Shaping a minibinder for a bacterial anti-sigma factor

The starting design is a minibinder of 67 residues, folded into three helices that lie against a helical face of its target, a bacterial anti-sigma factor of the Rsd/AlgQ family. All structures and binding effects described here are computed rather than measured, and they may be mistaken.

Target sequence: MIALAEKRDFTRDQIHKLLNERQEMLVLFCHVAGLDPYQSNDPVDQKIRDFCQKMIDYIATGHFAIYDRLMDGGERRKQVLSIAARVYASIEDTTDIAIAFNDKYDEYDHSLDFTNLQNDLAMLGEAMSNRADYEDQLIDSLLH

Starting design: MSPDQRRALRVAETYDSPEVRRRYLEAGQAYLDKVDAEDRGASEEERERRHRALVRFLAAERRAVKQ

The binder's first helix brings Arg7 and Arg10 to target Asp72. Its second helix gathers Tyr24, Ala27 and Tyr31 around target Phe64. Its third sets His51, Leu54, Val55 and Leu58 along target Ile56, then carries Arg62 and Lys66 to an acidic stretch around target Asp96. Each round alters the working design, meaning the best one so far, and is judged against it.

What does H51W do in the third helix? Predicted affinity falls sharply. Binder His51 rests against target Gln53 and Ile56 and hydrogen bonds to Asn102 and Asp106. The larger tryptophan may be unable to reproduce that arrangement in this design, but the variant has no reliable placement on the target, so its contacts are unknown.

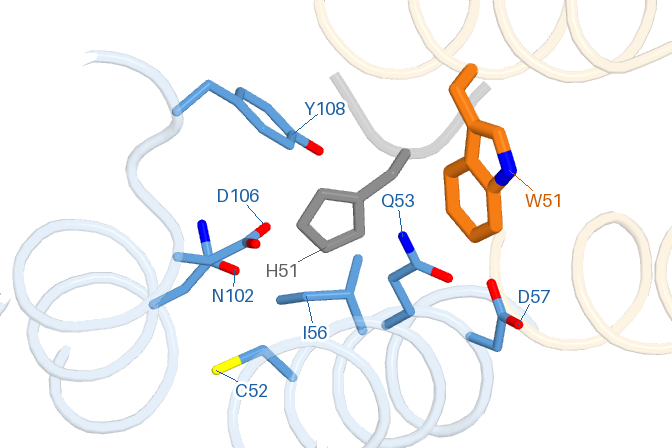
H51W laid onto the earlier pose near target Gln53, Ile56, Asn102 and Asp106, with the old side chain gray, the new one orange and target residues blue. These views use one predicted model apiece and draw its polar contacts as dashes; only those that persist from model to model count as bonds in the text.

How does the second helix respond to Y31I? There is a large decrease in predicted affinity. Binder Tyr31 covers target Ala60, Thr61 and Phe64, a spread that the short, branched isoleucine probably cannot span. No dependable complex emerges to confirm this.

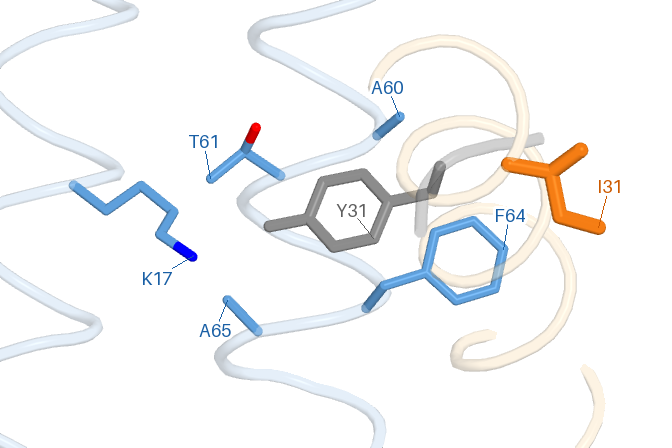
Y31I laid onto the earlier pose, beside target Ala60, Thr61 and Phe64.

What comes of D16P, in a binder loop? Predicted affinity decreases. Neither residue keeps up a contact with the target, and a new contact between binder Arg52 and target Tyr108 does not explain the loss. Proline restricts the backbone and might alter how the adjoining helices sit.

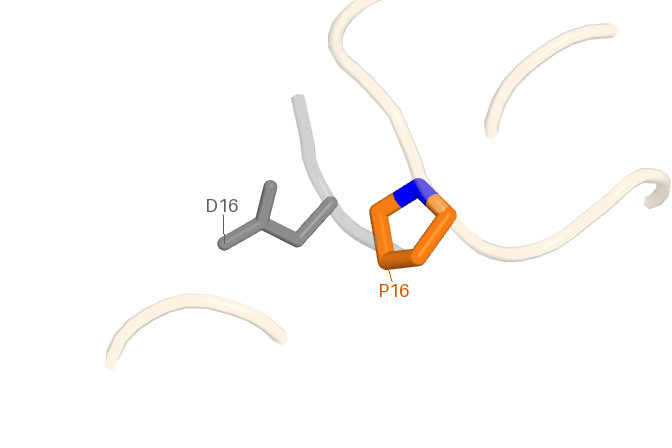
D16P, with no target residue near enough to be drawn.

And R62V, near the end of the third helix? Predicted affinity falls steeply. Binder Arg62 forms salt bridges with target Asp93 and Asp96, lies along Thr95 and hydrogen bonds to the backbone of Glu92. Valine has neither the reach nor the charge for this, which may be why the variant cannot be placed with confidence.

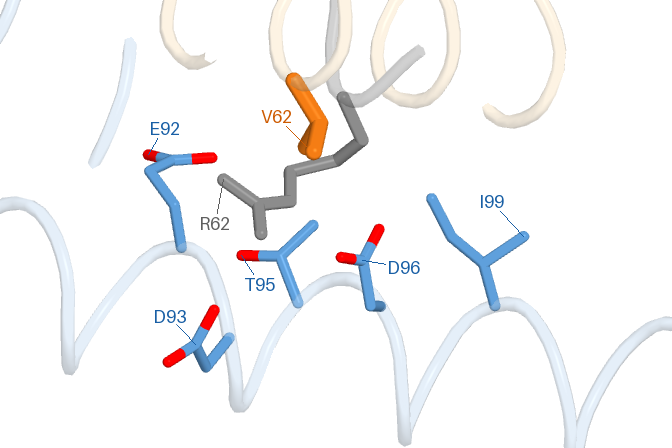
R62V beside target Glu92, Asp93, Thr95 and Asp96.

What happens one position earlier, with E61N? Predicted affinity decreases greatly, and the binding arrangement becomes uncertain. Binder Glu61 sits near target Glu92, where like charges should repel, so the contacts do not account for the result. Removing the charge is evidently not enough to help.

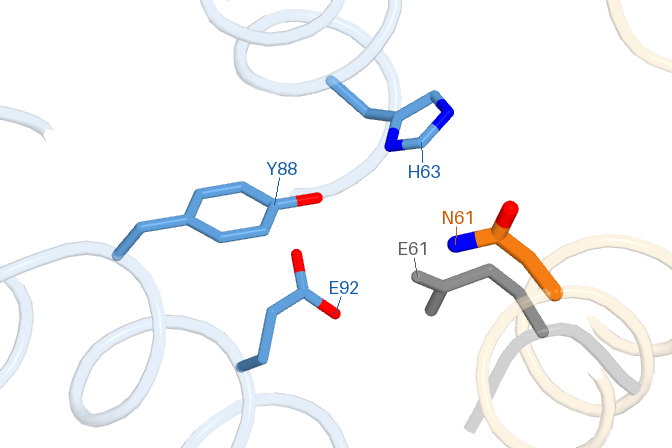
E61N near target His63, Tyr88 and Glu92.

How does H51L fare? It brings a large fall in predicted affinity. Leucine could in principle lie against target Ile56, but its side chain cannot make the histidine's hydrogen bonds to target Asn102 and Asp106. With no trustworthy pose, that explanation remains an inference.

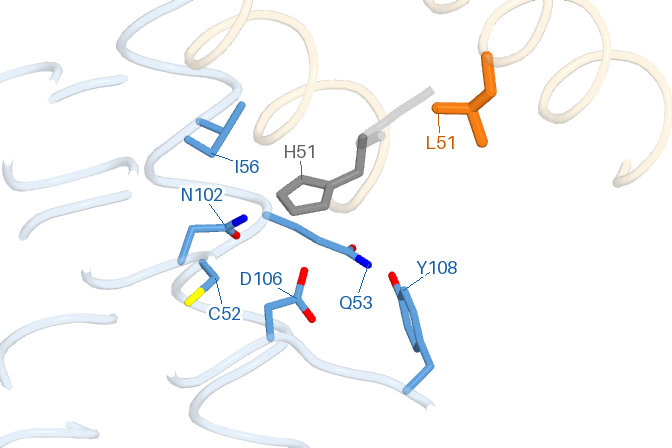
H51L laid onto the earlier pose, among target Gln53, Ile56, Asn102 and Asp106.

What if H51W comes together with K66R? Predicted affinity again falls sharply, and the binder finds no clear position. Arginine keeps the charge that binder Lys66 uses to pair with target Asp96, whereas the histidine's bonding pattern is gone. H51W alone already causes a large loss, so this round says little about K66R.

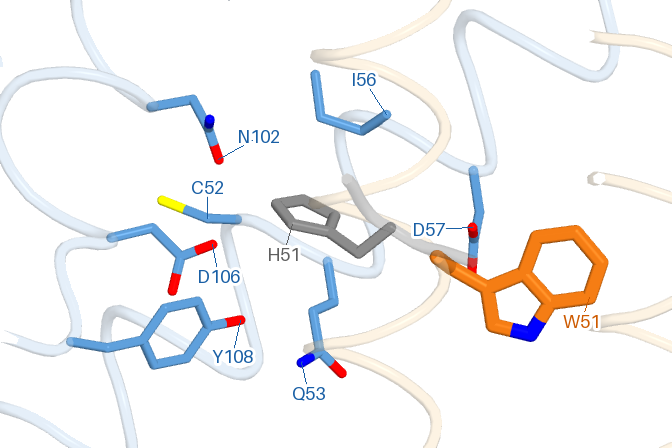
H51W from the paired variant, laid onto the earlier pose near target Gln53, Ile56 and Asp57.

Where do H51R and L54I take the design? Predicted affinity decreases by a wide margin. A long, charged chain replaces the compact histidine, while binder Leu54, which touches target Ile56 and Ala60, gives way to a residue that branches closer to the backbone. Either could disturb the fit, and the modelled complex is too uncertain to show how.

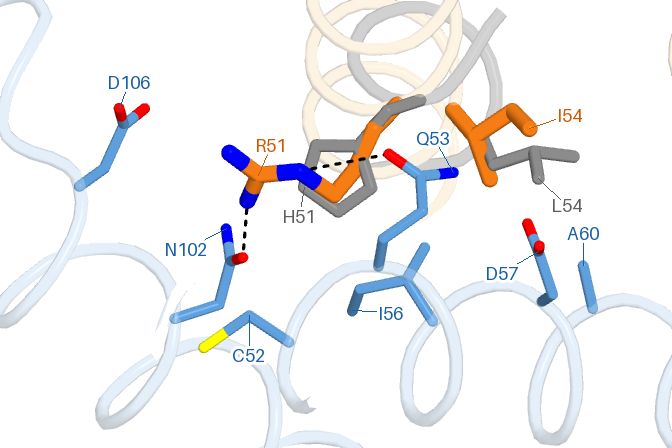
H51R and L54I with target Gln53, Ile56, Ala60, Asn102 and Asp106.

What is the effect of E61Y? Predicted affinity rises sharply, and this variant becomes the working design. Where the glutamate faced a like charge, binder Tyr61 hydrogen bonds to target Glu92. Since asparagine also removes the charge and fares badly, the ring's reach and surface probably matter too. Elsewhere, binder Tyr24 gains a hydrogen bond to the backbone of target His63, and binder Tyr31 to target Lys17, while the first helix gives up some contact with target Asp68 and Asp72.

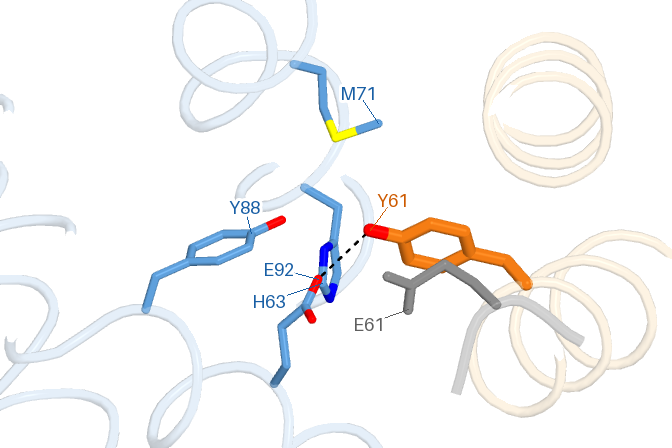
E61Y among target His63, Met71, Tyr88 and Glu92.

With Tyr61 in the binder, what does L58F do? Predicted affinity falls. Binder Leu58 now touches target Phe64, and phenylalanine reaches Ile59, His63, Thr95 and Ile99 as well. However, the binder shifts and loses hydrogen bonds to target Lys17, Asn102 and the His63 backbone. The bigger ring seems to win local contact at the expense of the overall fit.

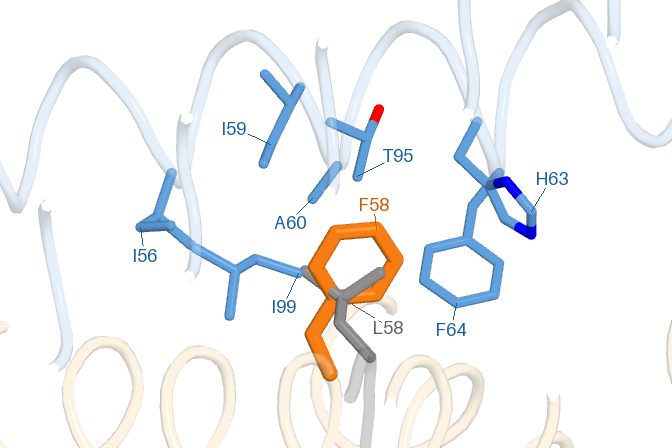
L58F surrounded by target Ile59, His63, Phe64, Thr95 and Ile99.

How do K34H and R62S act as a pair? The result is a steep decrease in predicted affinity. Binder Lys34 had a salt bridge to target Asp57, and binder Arg62 had them to target Glu92, Asp93 and Asp96. In their place, the histidine hydrogen bonds to Asp57 and the serine to Asp96. Lost charge pairing is a likely cause, though the share of each substitution is unknown.

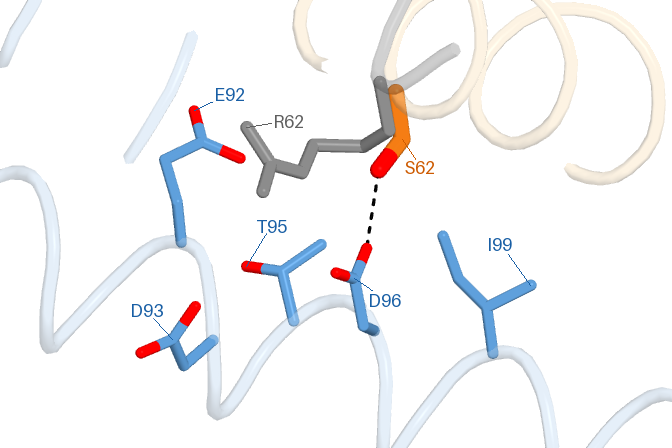
R62S near target Glu92, Asp93 and Asp96.

What follows from D4E, early in the first helix? Predicted affinity stays about level, and the substitution is not kept. Binder Asp4 touches target Arg86, while the longer glutamate has no lasting partner, suggesting that this contact contributes little.

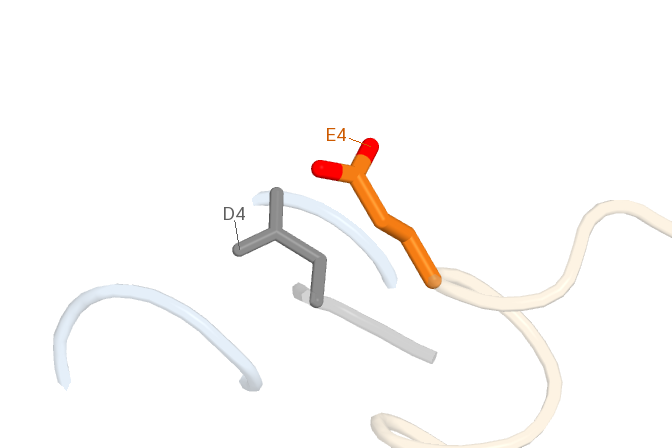
D4E with the old binder laid onto the new pose and no target residue close enough to draw.

What about A8G combined with R62E? Predicted affinity decreases. Binder position 8 only grazes the target as either alanine or glycine. Binder Glu62 lies against target Thr95 and Ile99, but puts negative charge beside Glu92 and Asp96, where arginine made salt bridges, and the pose moves. Charge reversal is a plausible cause, although glycine may also loosen the first helix.

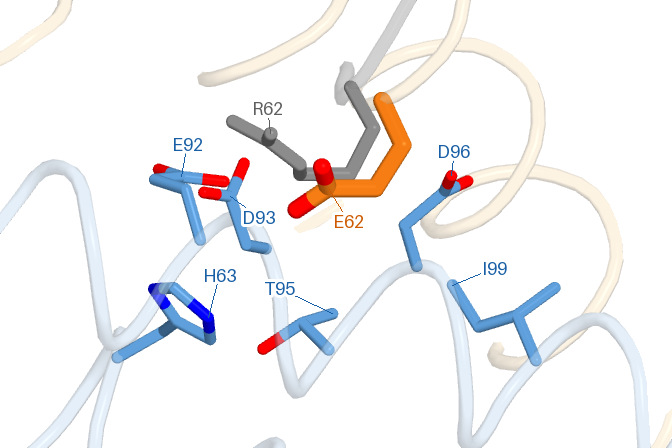
R62E beside target Glu92, Thr95, Asp96 and Ile99.

How does A8F turn out? Predicted affinity increases, and the substitution joins E61Y in the working design. Binder Ala8 merely brushed target Ala85, whereas the new ring rests on target Phe64, probably burying more nonpolar surface. Binder Arg7 gains a hydrogen bond to that residue's backbone, and binder Arg10 again pairs with target Asp72. The gain comes even though binder Tyr61 loses its hydrogen bond to target Glu92.

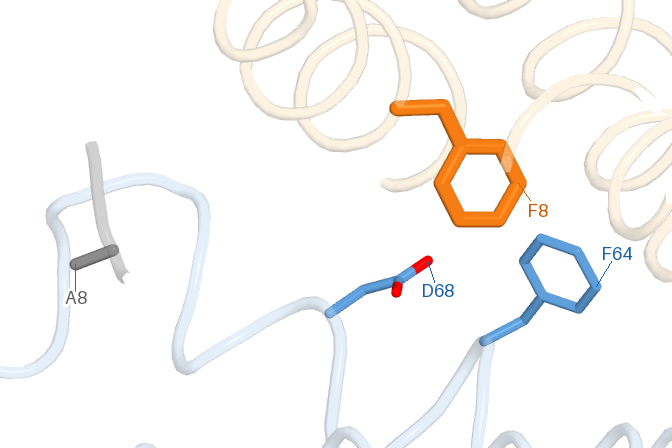
A8F near target Phe64 and Asp68, with the old binder laid onto the new pose.

What does A59M bring to the third helix? Predicted affinity is essentially unchanged, so alanine stays. Methionine keeps the contact with target Ile99 and extends to Asp103, but binder Leu58 leaves target Ile99 and binder Arg62 leaves target Thr95. These gains and losses may cancel.

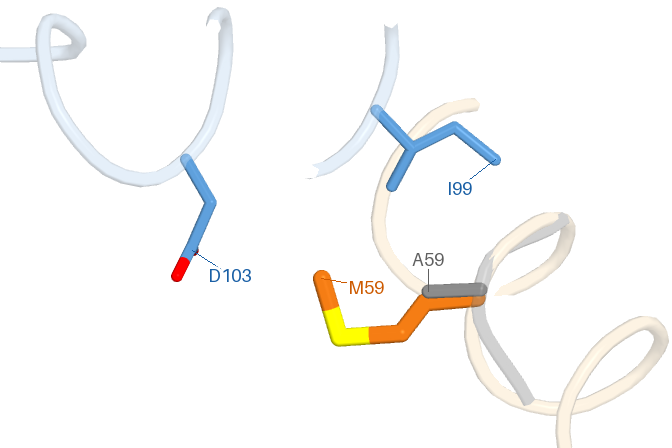
A59M next to target Ile99 and Asp103.

And R10H, in the first helix? Predicted affinity holds about steady, and the working design keeps its arginine. The salt bridge from binder Arg10 to target Asp72 dwindles to a glancing touch. That pairing appears to be worth little, as is common for salt bridges exposed to water.

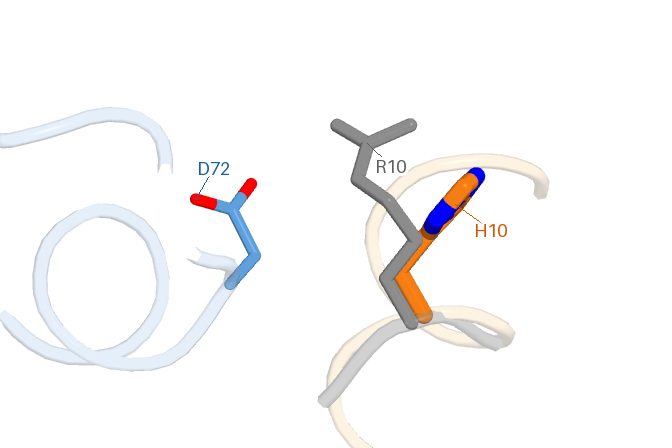
R10H opposite target Asp72.

What happens when G28A and H51W are made together? Predicted affinity rises, and both are carried forward. Binder Ala28 settles against target Phe64, which glycine scarcely reached, and alanine also generally favors a helix. Binder Trp51 still lies on target Gln53 and Ile56, but hydrogen bonds to Asp57 and the Gln53 backbone instead of Asn102 and Asp106. Binder Arg52 now pairs with target Asp106. H51W was very costly in the starting design, so its effect seems to depend on the surrounding substitutions, and this round cannot credit either change alone.

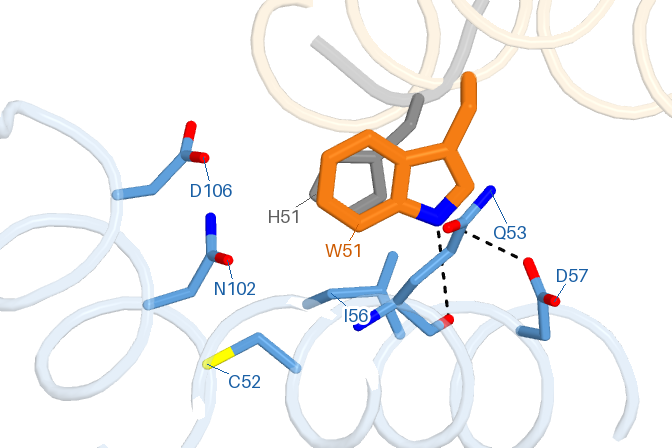
H51W among target Gln53, Ile56, Asp57, Asn102 and Asp106.

How does the design respond to Y24K, in the second helix? Predicted affinity falls a long way. Binder Tyr24 lies against target Phe64 and hydrogen bonds to Asp68, while lysine only skims them, despite the charge it offers the aspartate. The binder shifts, its Phe8 meeting target Leu70, Met71 and Ala84 as its Arg7 loses contacts. The tyrosine probably helps hold this end of the interface in register.

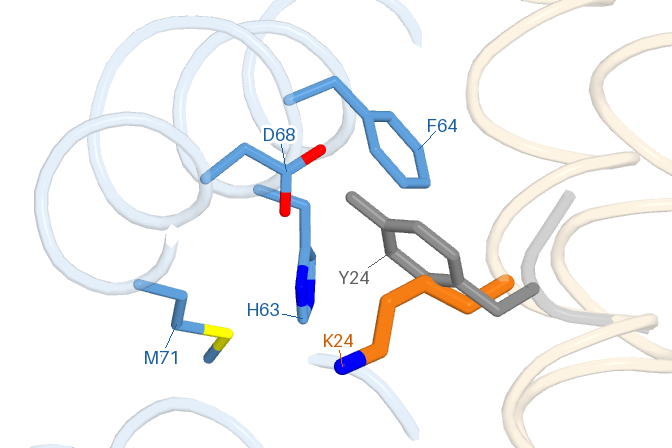
Y24K near target His63, Phe64, Asp68 and Met71.

What if W51H and Y61E restore the starting residues at those positions? Predicted affinity decreases, so neither is adopted. Binder His51 hydrogen bonds to target Asn102, but the bond to target Asp57 goes, as does the bridge from binder Arg52 to target Asp106. Binder Glu61 hydrogen bonds to target His63, against which the tyrosine had rested. The larger rings seem to suit this setting as a pair, though their separate contributions are unresolved.

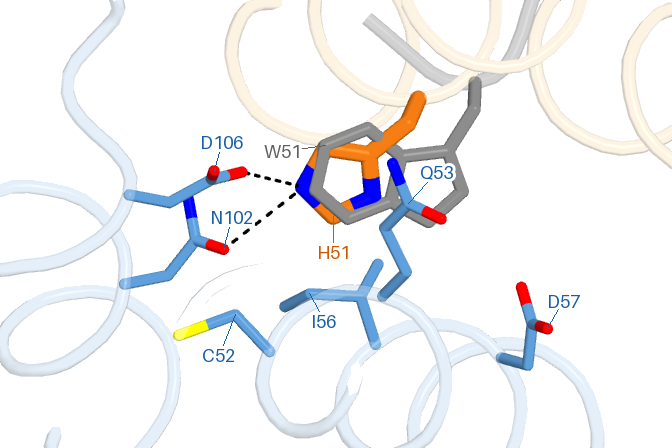
W51H with target Gln53, Ile56, Asp57, Asn102 and Asp106.

The best design overall carries A8F, G28A, H51W and E61Y. Its predicted affinity is far above that of the start, and its interface is modelled with confidence.

Final design: MSPDQRRFLRVAETYDSPEVRRRYLEAAQAYLDKVDAEDRGASEEERERRWRALVRFLAAYRRAVKQ

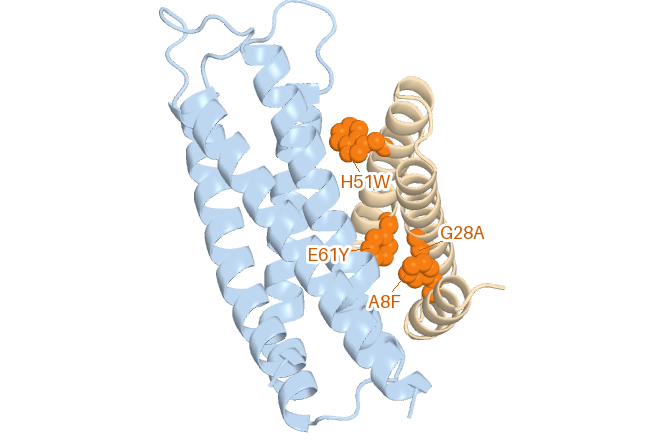
The whole final complex, with the target pale blue, the binder pale orange and the side chains that differ from the start as orange spheres.

For this target, the predictions favor a binder that encloses target Phe64 and meets the surrounding acidic residues with positive charge or hydrogen bond donors. The enclosure uses aromatic rings at binder positions 8, 24 and 31, alanines at 27 and 28, and leucine at 58. Binder Leu54 and Val55 continue the nonpolar surface over target Ala60 and Ile56. Tyrosine is favored at binder position 61, beside target His63, and arginine at binder position 62, facing target Glu92 and Asp96, with binder Lys34 and Lys66 adding further charge pairing. Binder position 51 appears to need a ring that can hydrogen bond: histidine in the starting design, or tryptophan alongside the other retained substitutions.

The predictions argue against trading the binder's tyrosines at 24 and 31 for nonaromatic side chains, removing or reversing the charge at 62, and placing leucine at 51, phenylalanine at 58, asparagine at 61 or proline at 16. They are largely indifferent to the changes tried at binder positions 4, 10 and 59. They also suggest revisiting a rejected substitution once the rest of the interface has changed.